# Minibinder variants against an NTF2 fold immunity protein

The target is an NTF2 fold immunity protein domain-containing protein from Pseudomonadota.

Target sequence: MESVERLRCFIEDMLEWETSFGSKRRAHQREMPDDQEGRLCLVQDNREKLLGIFEKHLSSSALATTAQARLSTMGTARPPEYAQLIVEGTEAQVGKKVYIETYNEKSIVSRRRYSMVFDGEDSRVDAIYAWRESSDKWEKMRAI

Starting binder sequence: GNEELEKALKSPESASYYLKKLRYNANQTAIYVHKREELVQQFMELAWQADDVIYDLDEAKEVSEELEKAVRETAEKHRELIEYAKRLLG

Co-folded model of the target and the binder:
């Protein structure tokens, strides 16, 4: 799978997961605020779904590192963090990696960059970077 | 501190932005301490609490007394949790 298509599919799966889990978690909290057991089950079920998305799209390096941090935290946001748009014309090959920028105007971290690596002909999401205005640098994010 | 919070409470938009920053901070802290399961759980729950209040603020035309209370409780929980984490981590 080509890098841009891989990234598009990953972002779409993550957006669906974040929206679905966020909505279900909020509904459960409103309807059954004292049901801690049900809340934990909901979180565990959605962690398994998130792991499935990561196994489908991530490099083995990302699976072992930033994916684990995200599986631990299970963060969601309104509006969704993964409501990201791929910025046309930003795909660039640097050595053996491909870099692609995304943008989400509503996010605290509006400008992001993904690095893609190859497993044979199959492109995989390897890392995510945030643009830091204060330092004029791309900083690697600790969780995907 | 209290000045930033009081300014934030003047409109739903500024209160929402204040909580978006709090949520971001809580998520980053949870990521930083991700090997400490108890702390991850508490910061994760704080971020979810903030998100729930953001959800209500984004639909509000004004900051009601109920919404103001929710924002203040969330800010206080964040402060308490940071102090708790500092004691545990040294």
């Amino acid at each position: 799978m080509e890098s841009v298509e891989r990234l598009r599919c990953f972002i779409e799966d993550m957006l669906e997961w974040e929206t679905s889990f966020g909505s279900k978690r909020r509904a459960h909290q409103r309807e059954m605020p004292d049901d801690q057991e049900g809340r934990l089950c909901l979180v565990q079920d959605n962690r398994e779904k998130l792991l499935g998305i990561f196994e489908k799209h991530l490099s083995s390096s990302a699976l072992a590192t930033t994916a684990q941090a995200r599986l631990s935290t299970m963060g969601t946001a309104r509006p969704p963090e993964y409501a990201q748009l791929i910025v046309e014309g930003t795909e660039a090959q640097v050595g053996k990696k491909v870099y692609i920028e995304t943008y989400n105007e509503k996010s605290i971290v509006s400008r992001r960059r993904y690095s893609m690596v190859f497993d044979g002909e199959d492109s995989r999401v390897d890392a995510i970077y945030a643009w830091r205005e204060s330092s004029d640098k791309w900083e690697k994010m600790r969780a995907i | 501190g209290n000045e930033e919070l009081e300014k934030a409470l003047k409109s739903p938009e500024s209160a929402s932005y204040y909580l978006k920053k709090l949520r971001y901070n809580a998520n980053q802290t949870a990521i930083y301490v991700h090997k400490r399961e108890e702390l991850v759980q508490q910061f994760m729950e704080l971020a979810w609490q903030a998100d729930d209040v953001i959800y209500d603020l984004d639909e509000a035309k004004e900051v009601s007394e109920e919404l103001e209370k929710a924002v203040r409780e969330t800010a206080e929980k964040h402060r308490e949790l940071i102090e708790y984490a500092k004691r545990l981590l040294g």

All structures and effects on binding described here are computed predictions, not measurements.

## Contacts around target T73, R26 and R78

The first round makes the replacement I54G in binder helix 3, where the isoleucine only grazes target R78. The modelled interface deteriorates sharply, and the starting design is kept. The variant cannot be placed on the target with confidence. So light a contact hardly explains this; more likely, the flexible glycine destabilizes the helix or its packing.

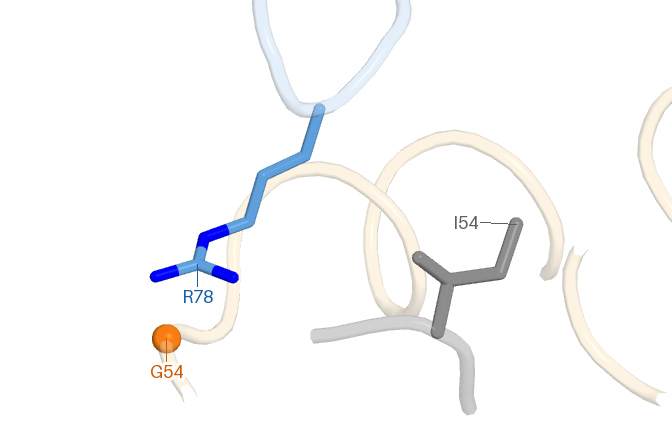
I54G beside target R78, with the variant laid onto the earlier design's pose; close-ups show the old side chain in gray, the new one in orange and target residues in blue. Only one of the repeated predictions is pictured each time, with dashes for its possible hydrogen bonds; the text goes by what most predictions agree on, which may be fewer bonds.

Round 2 combines M44H+D56E. Binder M44 rests against target T73, and binder D56 forms a salt bridge with target R26. The pair scores below the starting design. H44 contacts target T73 and M74 and hydrogen-bonds to their backbones, but E56 finds no steady partner, and binder V40 and Y55 each lose a contact. These losses may outweigh the new bonds.

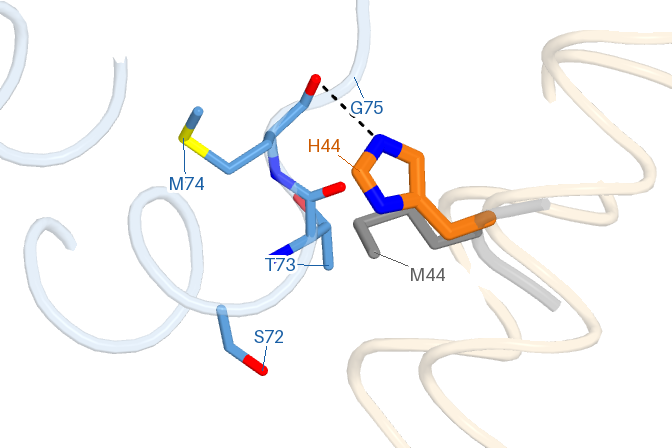
M44H with target S72, T73, M74 and G75.

In round 3, A30T enlarges a helix 2 alanine that lies against target T73. The result is a poorer predicted binder. Threonine keeps that contact, but binder V40 loses its own with T73, and binder Y24 and Y55 part from target I108 and R26, respectively. A branched side chain may fit this spot badly and shift the helices.

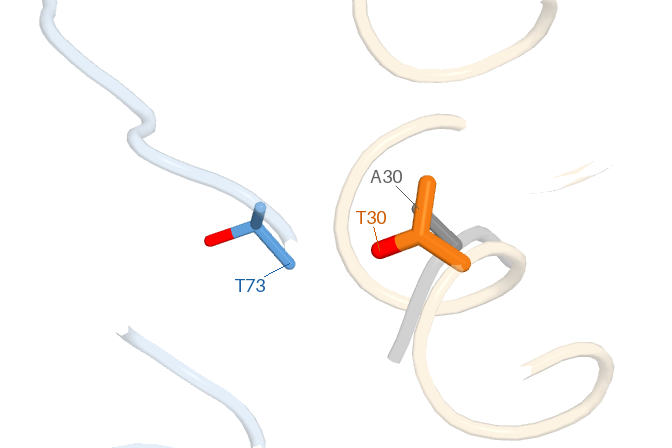
A30T next to target T73.

Round 4 tests N27S+Y55Q. Binder N27 brushes target G75, while binder Y55 lies against target R26 and R78. The modelled interface deteriorates. S27 has no stable contact, and Q55 hydrogen-bonds to both arginines but packs only against R78. Hydrogen bonds may be a poor substitute for the broad ring, although the serine could equally be responsible.

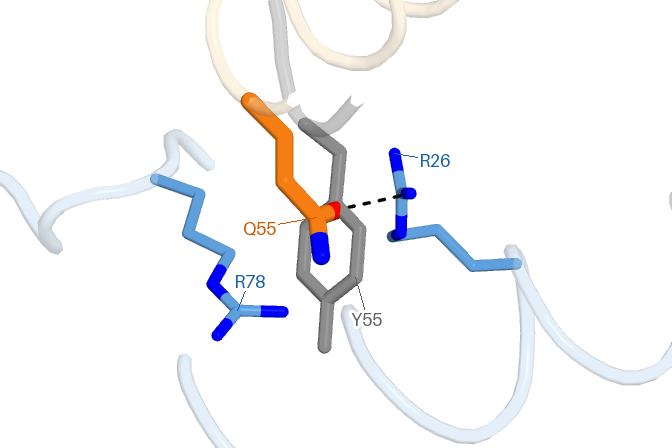
Y55Q with target R26 and R78.

## The target's T76 to P79 loop and its R25 and R26 pair

Round 5 introduces K20Q in helix 2, where the lysine lightly touches target R78, P79 and I108. This variant scores far above the starting design and becomes the best design so far. Q20 settles against target P79, binder I54 packs against target R78, and binder D52 gains a backbone hydrogen bond with target R26. Removing a positive charge near target R78 and K106 probably relieves repulsion.

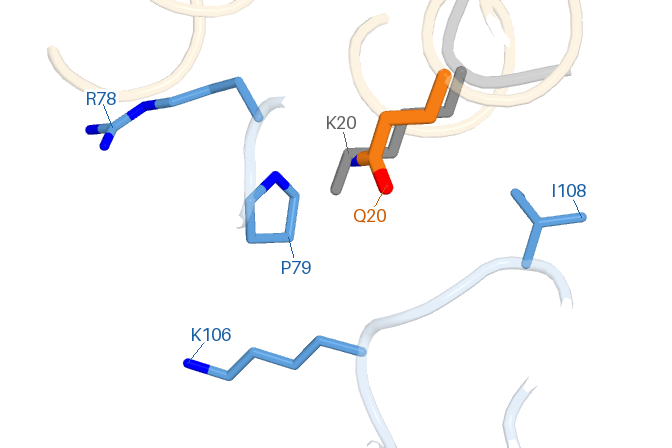
K20Q among target R78, P79, K106 and I108.

Round 6 adds N27Q+H34Y. Binder N27 just reaches target G75, and H34, in the loop after helix 2, makes marginal contact with target S72. The modelled interface improves, and both replacements are carried forward with K20Q. Q27 hydrogen-bonds to the backbone of target T76, while Y34 covers target A69 and S72 and makes a backbone hydrogen bond with the latter. Longer reach may help at either position.

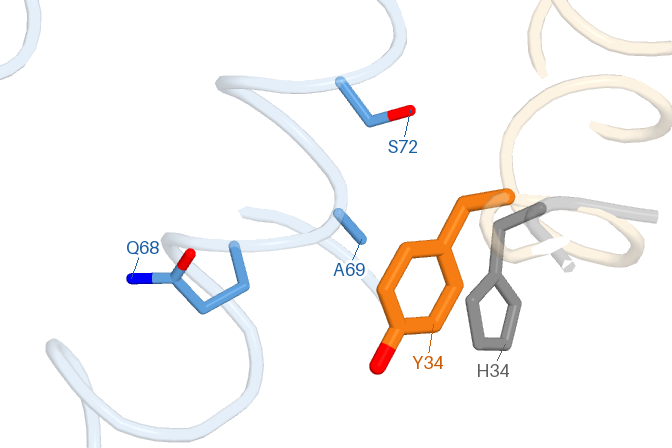
H34Y with target Q68, A69 and S72.

A30M+D52E follows in round 7. Binder A30 now only skims target T73, while binder D52 has a salt bridge to target R25 and its backbone bond with R26. The variant is a poorer predicted binder than the best design so far. M30 packs against T73, and E52 moves its salt bridge to R26, with binder D51 pairing with R25. Either the added bulk or the rearranged charge pairs could be the cost.

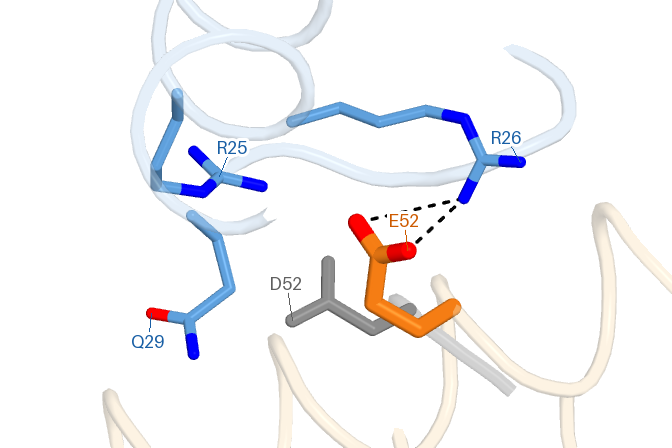
D52E with target R25, R26 and Q29.

In round 8, Q20F puts an aromatic ring in place of the glutamine that rests on target P79. Predicted binding is about the same, so Q20 stays. F20 spreads over target R78, P79 and I108, but binder R23 loses its hydrogen bond to the R78 backbone. Extra packing here seems to matter less than the absence of lysine's charge.

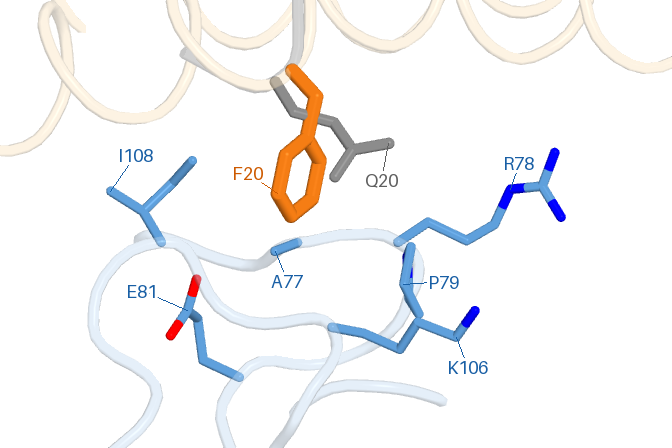
Q20F with nearby target residues, including R78, P79 and I108.

Round 9 tries Q20M+A30G, changing the binder's contact with target P79 and its faint one with target T73. The variant scores level with the best design so far and is not kept. M20 touches target P79 and I108, and G30 still only skims T73. This suggests that position 20 accepts several uncharged side chains and that position 30 needs little bulk.

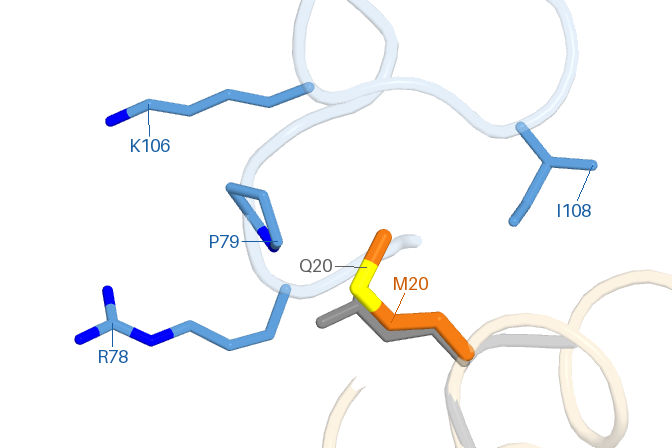
Q20M with target R78, P79, K106 and I108.

Round 10 makes A30W+D52Q, replacing the alanine near target T73 and the aspartate that engages target R25 and R26. The modelled interface deteriorates severely. W30 finds no steady contact, and Q52 lies against R26 with no salt bridge, although binder D51 pairs with both arginines. Binder Q20, R23 and I31 each lose a contact. An oversized ring, the lost charge or both may disturb the fit.

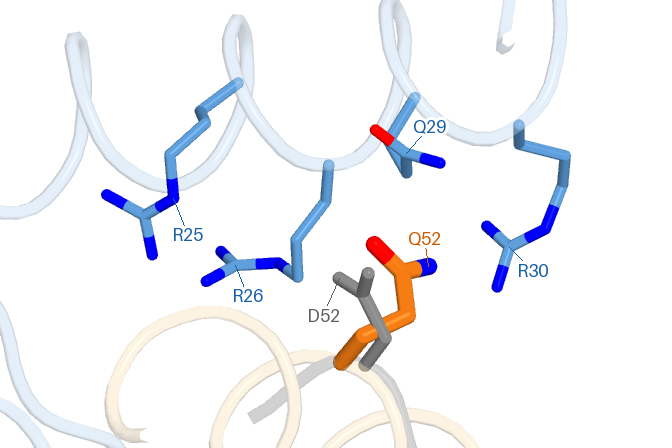
D52Q with target R25, R26, Q29 and R30.

## The binder's aromatic and aliphatic contacts

Round 11 examines Q27K+W48Y. Binder Q27 bonds to the backbone of target T76, and W48 in helix 3 leans on target R25. The pair scores far below the best design so far. Both contacts survive, Y48 adds a hydrogen bond to the backbone of target M74, and binder Q20 leaves target P79. These contacts do not explain so large a drop; a smaller ring or a new positive charge facing an arginine-rich surface might.

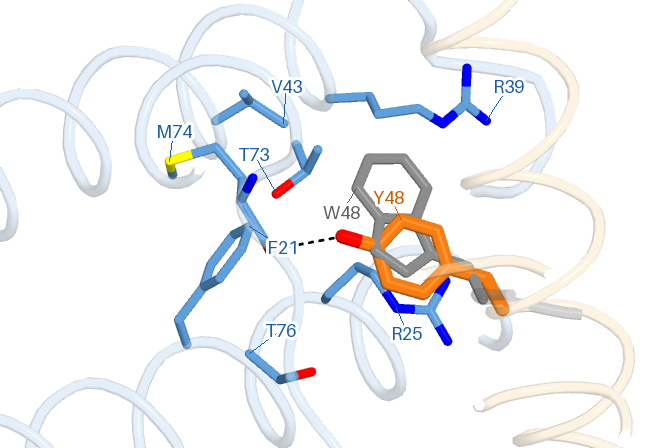
W48Y with surrounding target residues, including F21, R25, V43 and M74.

In round 12, Y24V replaces a helix 2 tyrosine that covers target I108 and V109. The variant is a poorer predicted binder. V24 scarcely reaches I108, and binder Y32 loses its contact with target R142. Valine is hydrophobic but probably too short to span this nonpolar patch.

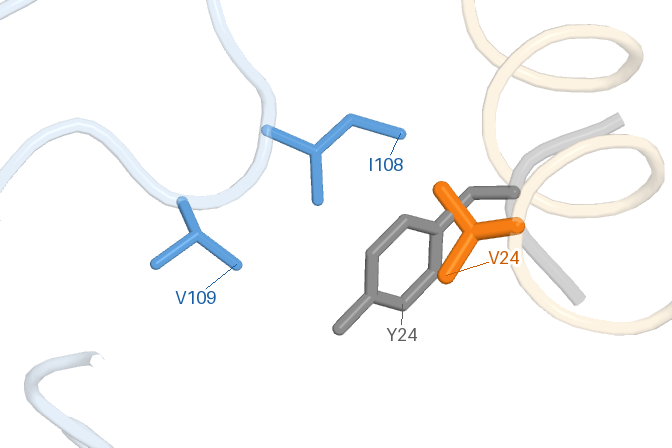
Y24V facing target I108 and V109.

Round 13 pairs Y34E+D56N, altering the tyrosine on target A69 and S72 and the aspartate that bridges to target R26. The variant scores about the same as the best design so far, which is retained. Neither new residue holds a steady contact, so both original interactions appear dispensable here. This hints that Q27 matters more than Y34 in round 6, though no variant isolates it.

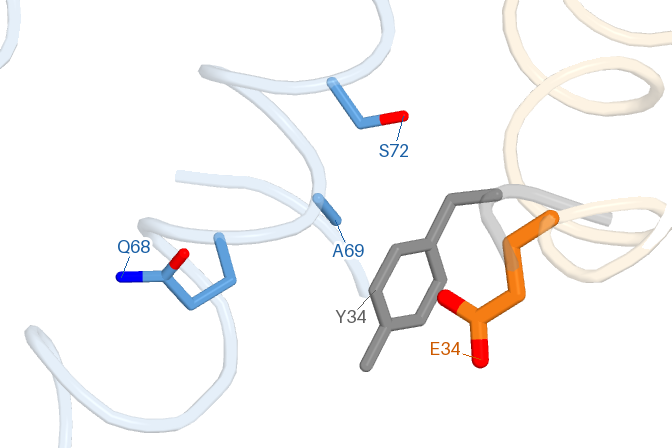
Y34E with target Q68, A69 and S72.

Round 14 applies Q20L+I31T. Binder Q20 sits on target P79, and I31 in helix 2 packs against target R142 and A143. A much poorer predicted binder results. L20 shifts to target I108, and T31 keeps only A143. Since other hydrophobic residues are tolerated at position 20, the smaller, more polar threonine is the likelier cause, but it is not tested alone.

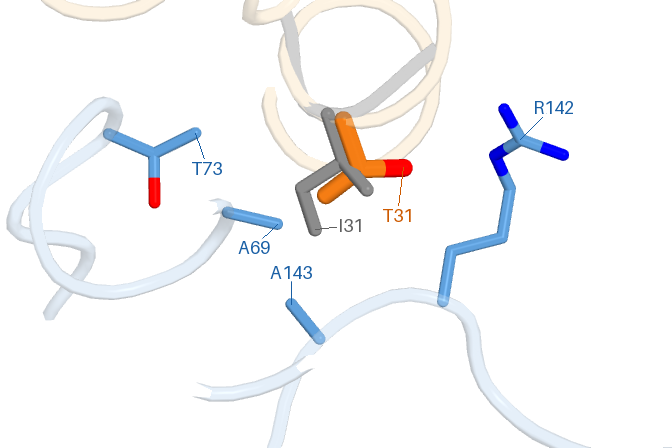
I31T with target A69, T73, R142 and A143.

## The target's I108 loop and the surface around A77 and R78

Round 15 brings Q20E+V40S, at binder residues that contact target P79 and T73, respectively. Predicted binding is essentially unchanged, and neither replacement is kept. E20 lies against target I108, S40 hardly touches T73, and binder I31 gains a contact with T73 that may compensate. A negative charge at position 20 shows no evident advantage in this pairing.

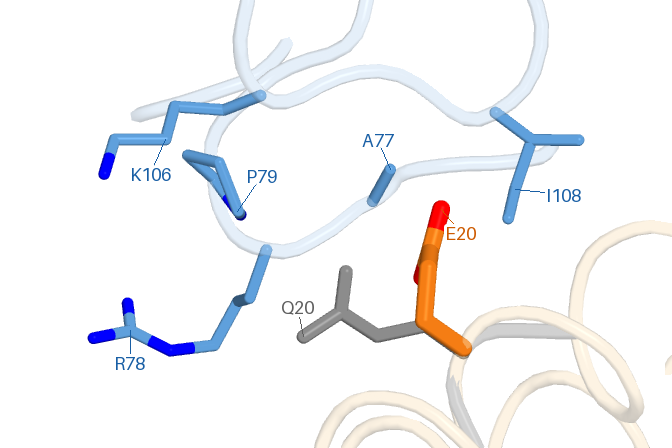
Q20E with target A77, R78, P79, K106 and I108.

In round 16, K21I+Y24R changes a binder lysine that grazes target I108 and the tyrosine covering target I108 and V109. The modelled interface deteriorates. Binder I21 remains peripheral, and R24 packs against I108 without V109. As in round 12, the loss of the ring is a plausible cause, although two residues change here.

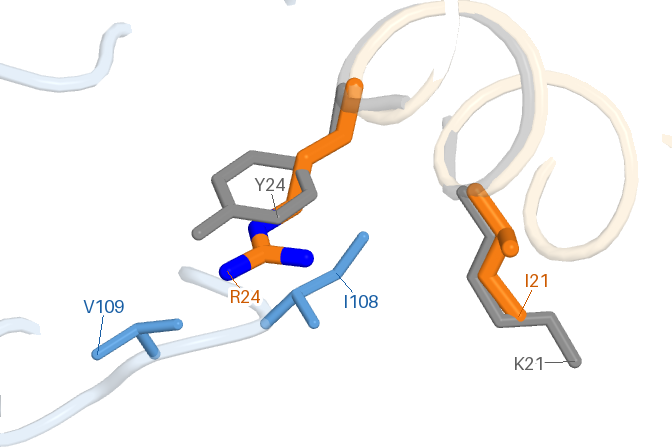
Y24R and K21I beside target I108 and V109.

Round 17 tests V40S+D51L in helix 3. Binder V40 rests on target T73, while binder D51 makes only glancing contact with target R25, T76, A77 and R78. The variant is a better predicted binder and becomes the best design so far. L51 packs against A77 and R78, and S40 barely reaches T73. Binder R23 moves its hydrogen bond to the T76 backbone as binder Q27 gives up its own and settles on target G75. Leucine probably suits the nonpolar parts of this loop better than aspartate does. V40S brings no gain in its round 15 pairing, but a contribution cannot be excluded.

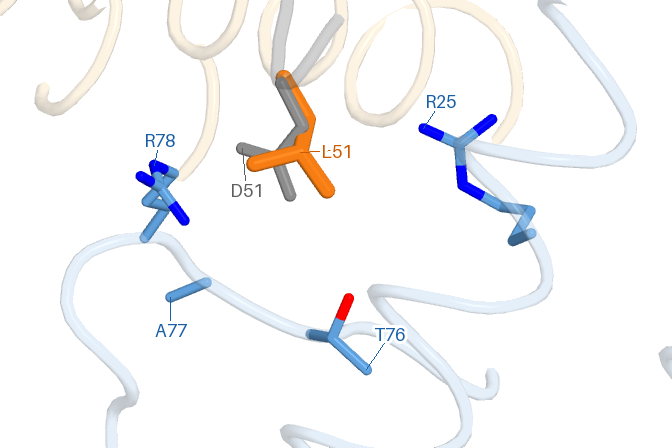
D51L with target R25, T76, A77 and R78.

Round 18 makes Y55D, replacing the binder tyrosine that lies against target R26 and R78. It scores on a par with the best design so far, and Y55 stays. D55 forms salt bridges with both arginines, while binder D58 loses its bridge to R78. The new charge pairs may simply offset that loss and the missing ring.

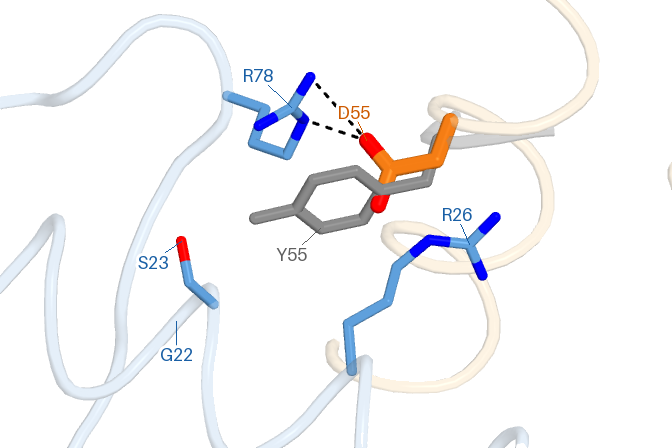
Y55D with target G22, S23, R26 and R78.

## The interface as a whole

The best design overall comes from round 17 and carries K20Q+N27Q+H34Y+V40S+D51L. It is a far better predicted binder than the starting design, and its interface is modelled with confidence.

Final binder sequence: GNEELEKALKSPESASYYLQKLRYNAQQTAIYVYKREELSQQFMELAWQALDVIYDLDEAKEVSEELEKAVRETAEKHRELIEYAKRLLG

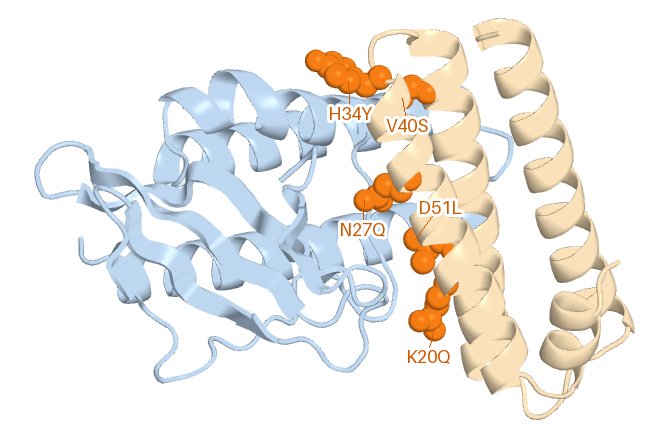
The final complex, with the target in pale blue, the binder in pale orange and side chains that differ from the start as orange spheres.

The predictions favor a binder that lays nonpolar side chains on the target's loops and meets its arginines with acidic ones. In helix 2, Y17 and Y24 cover target I108, with the ring at position 24 also reaching V109, and I31 packs against target T73, R142 and A143. Binder R23 and Q27 follow the target's G75 to A77 stretch. In helix 3, W48 rests on target R25, while L51 and I54 pack against target R78. Binder D52, D56, D58 and E59 supply salt bridges to target R25, R26 and R78.

The clearest predicted preference is to avoid lysine at binder position 20, where glutamine and phenylalanine do about equally well. Position 55 accepts tyrosine or aspartate, positions 34 and 40 appear tolerant, and position 30 is best kept small. The predictions disfavor glycine at 54 and valine at 24. On the weaker evidence of paired replacements, they also favor keeping isoleucine at 31, tryptophan at 48 and aspartate at 52, and avoiding lysine at 27.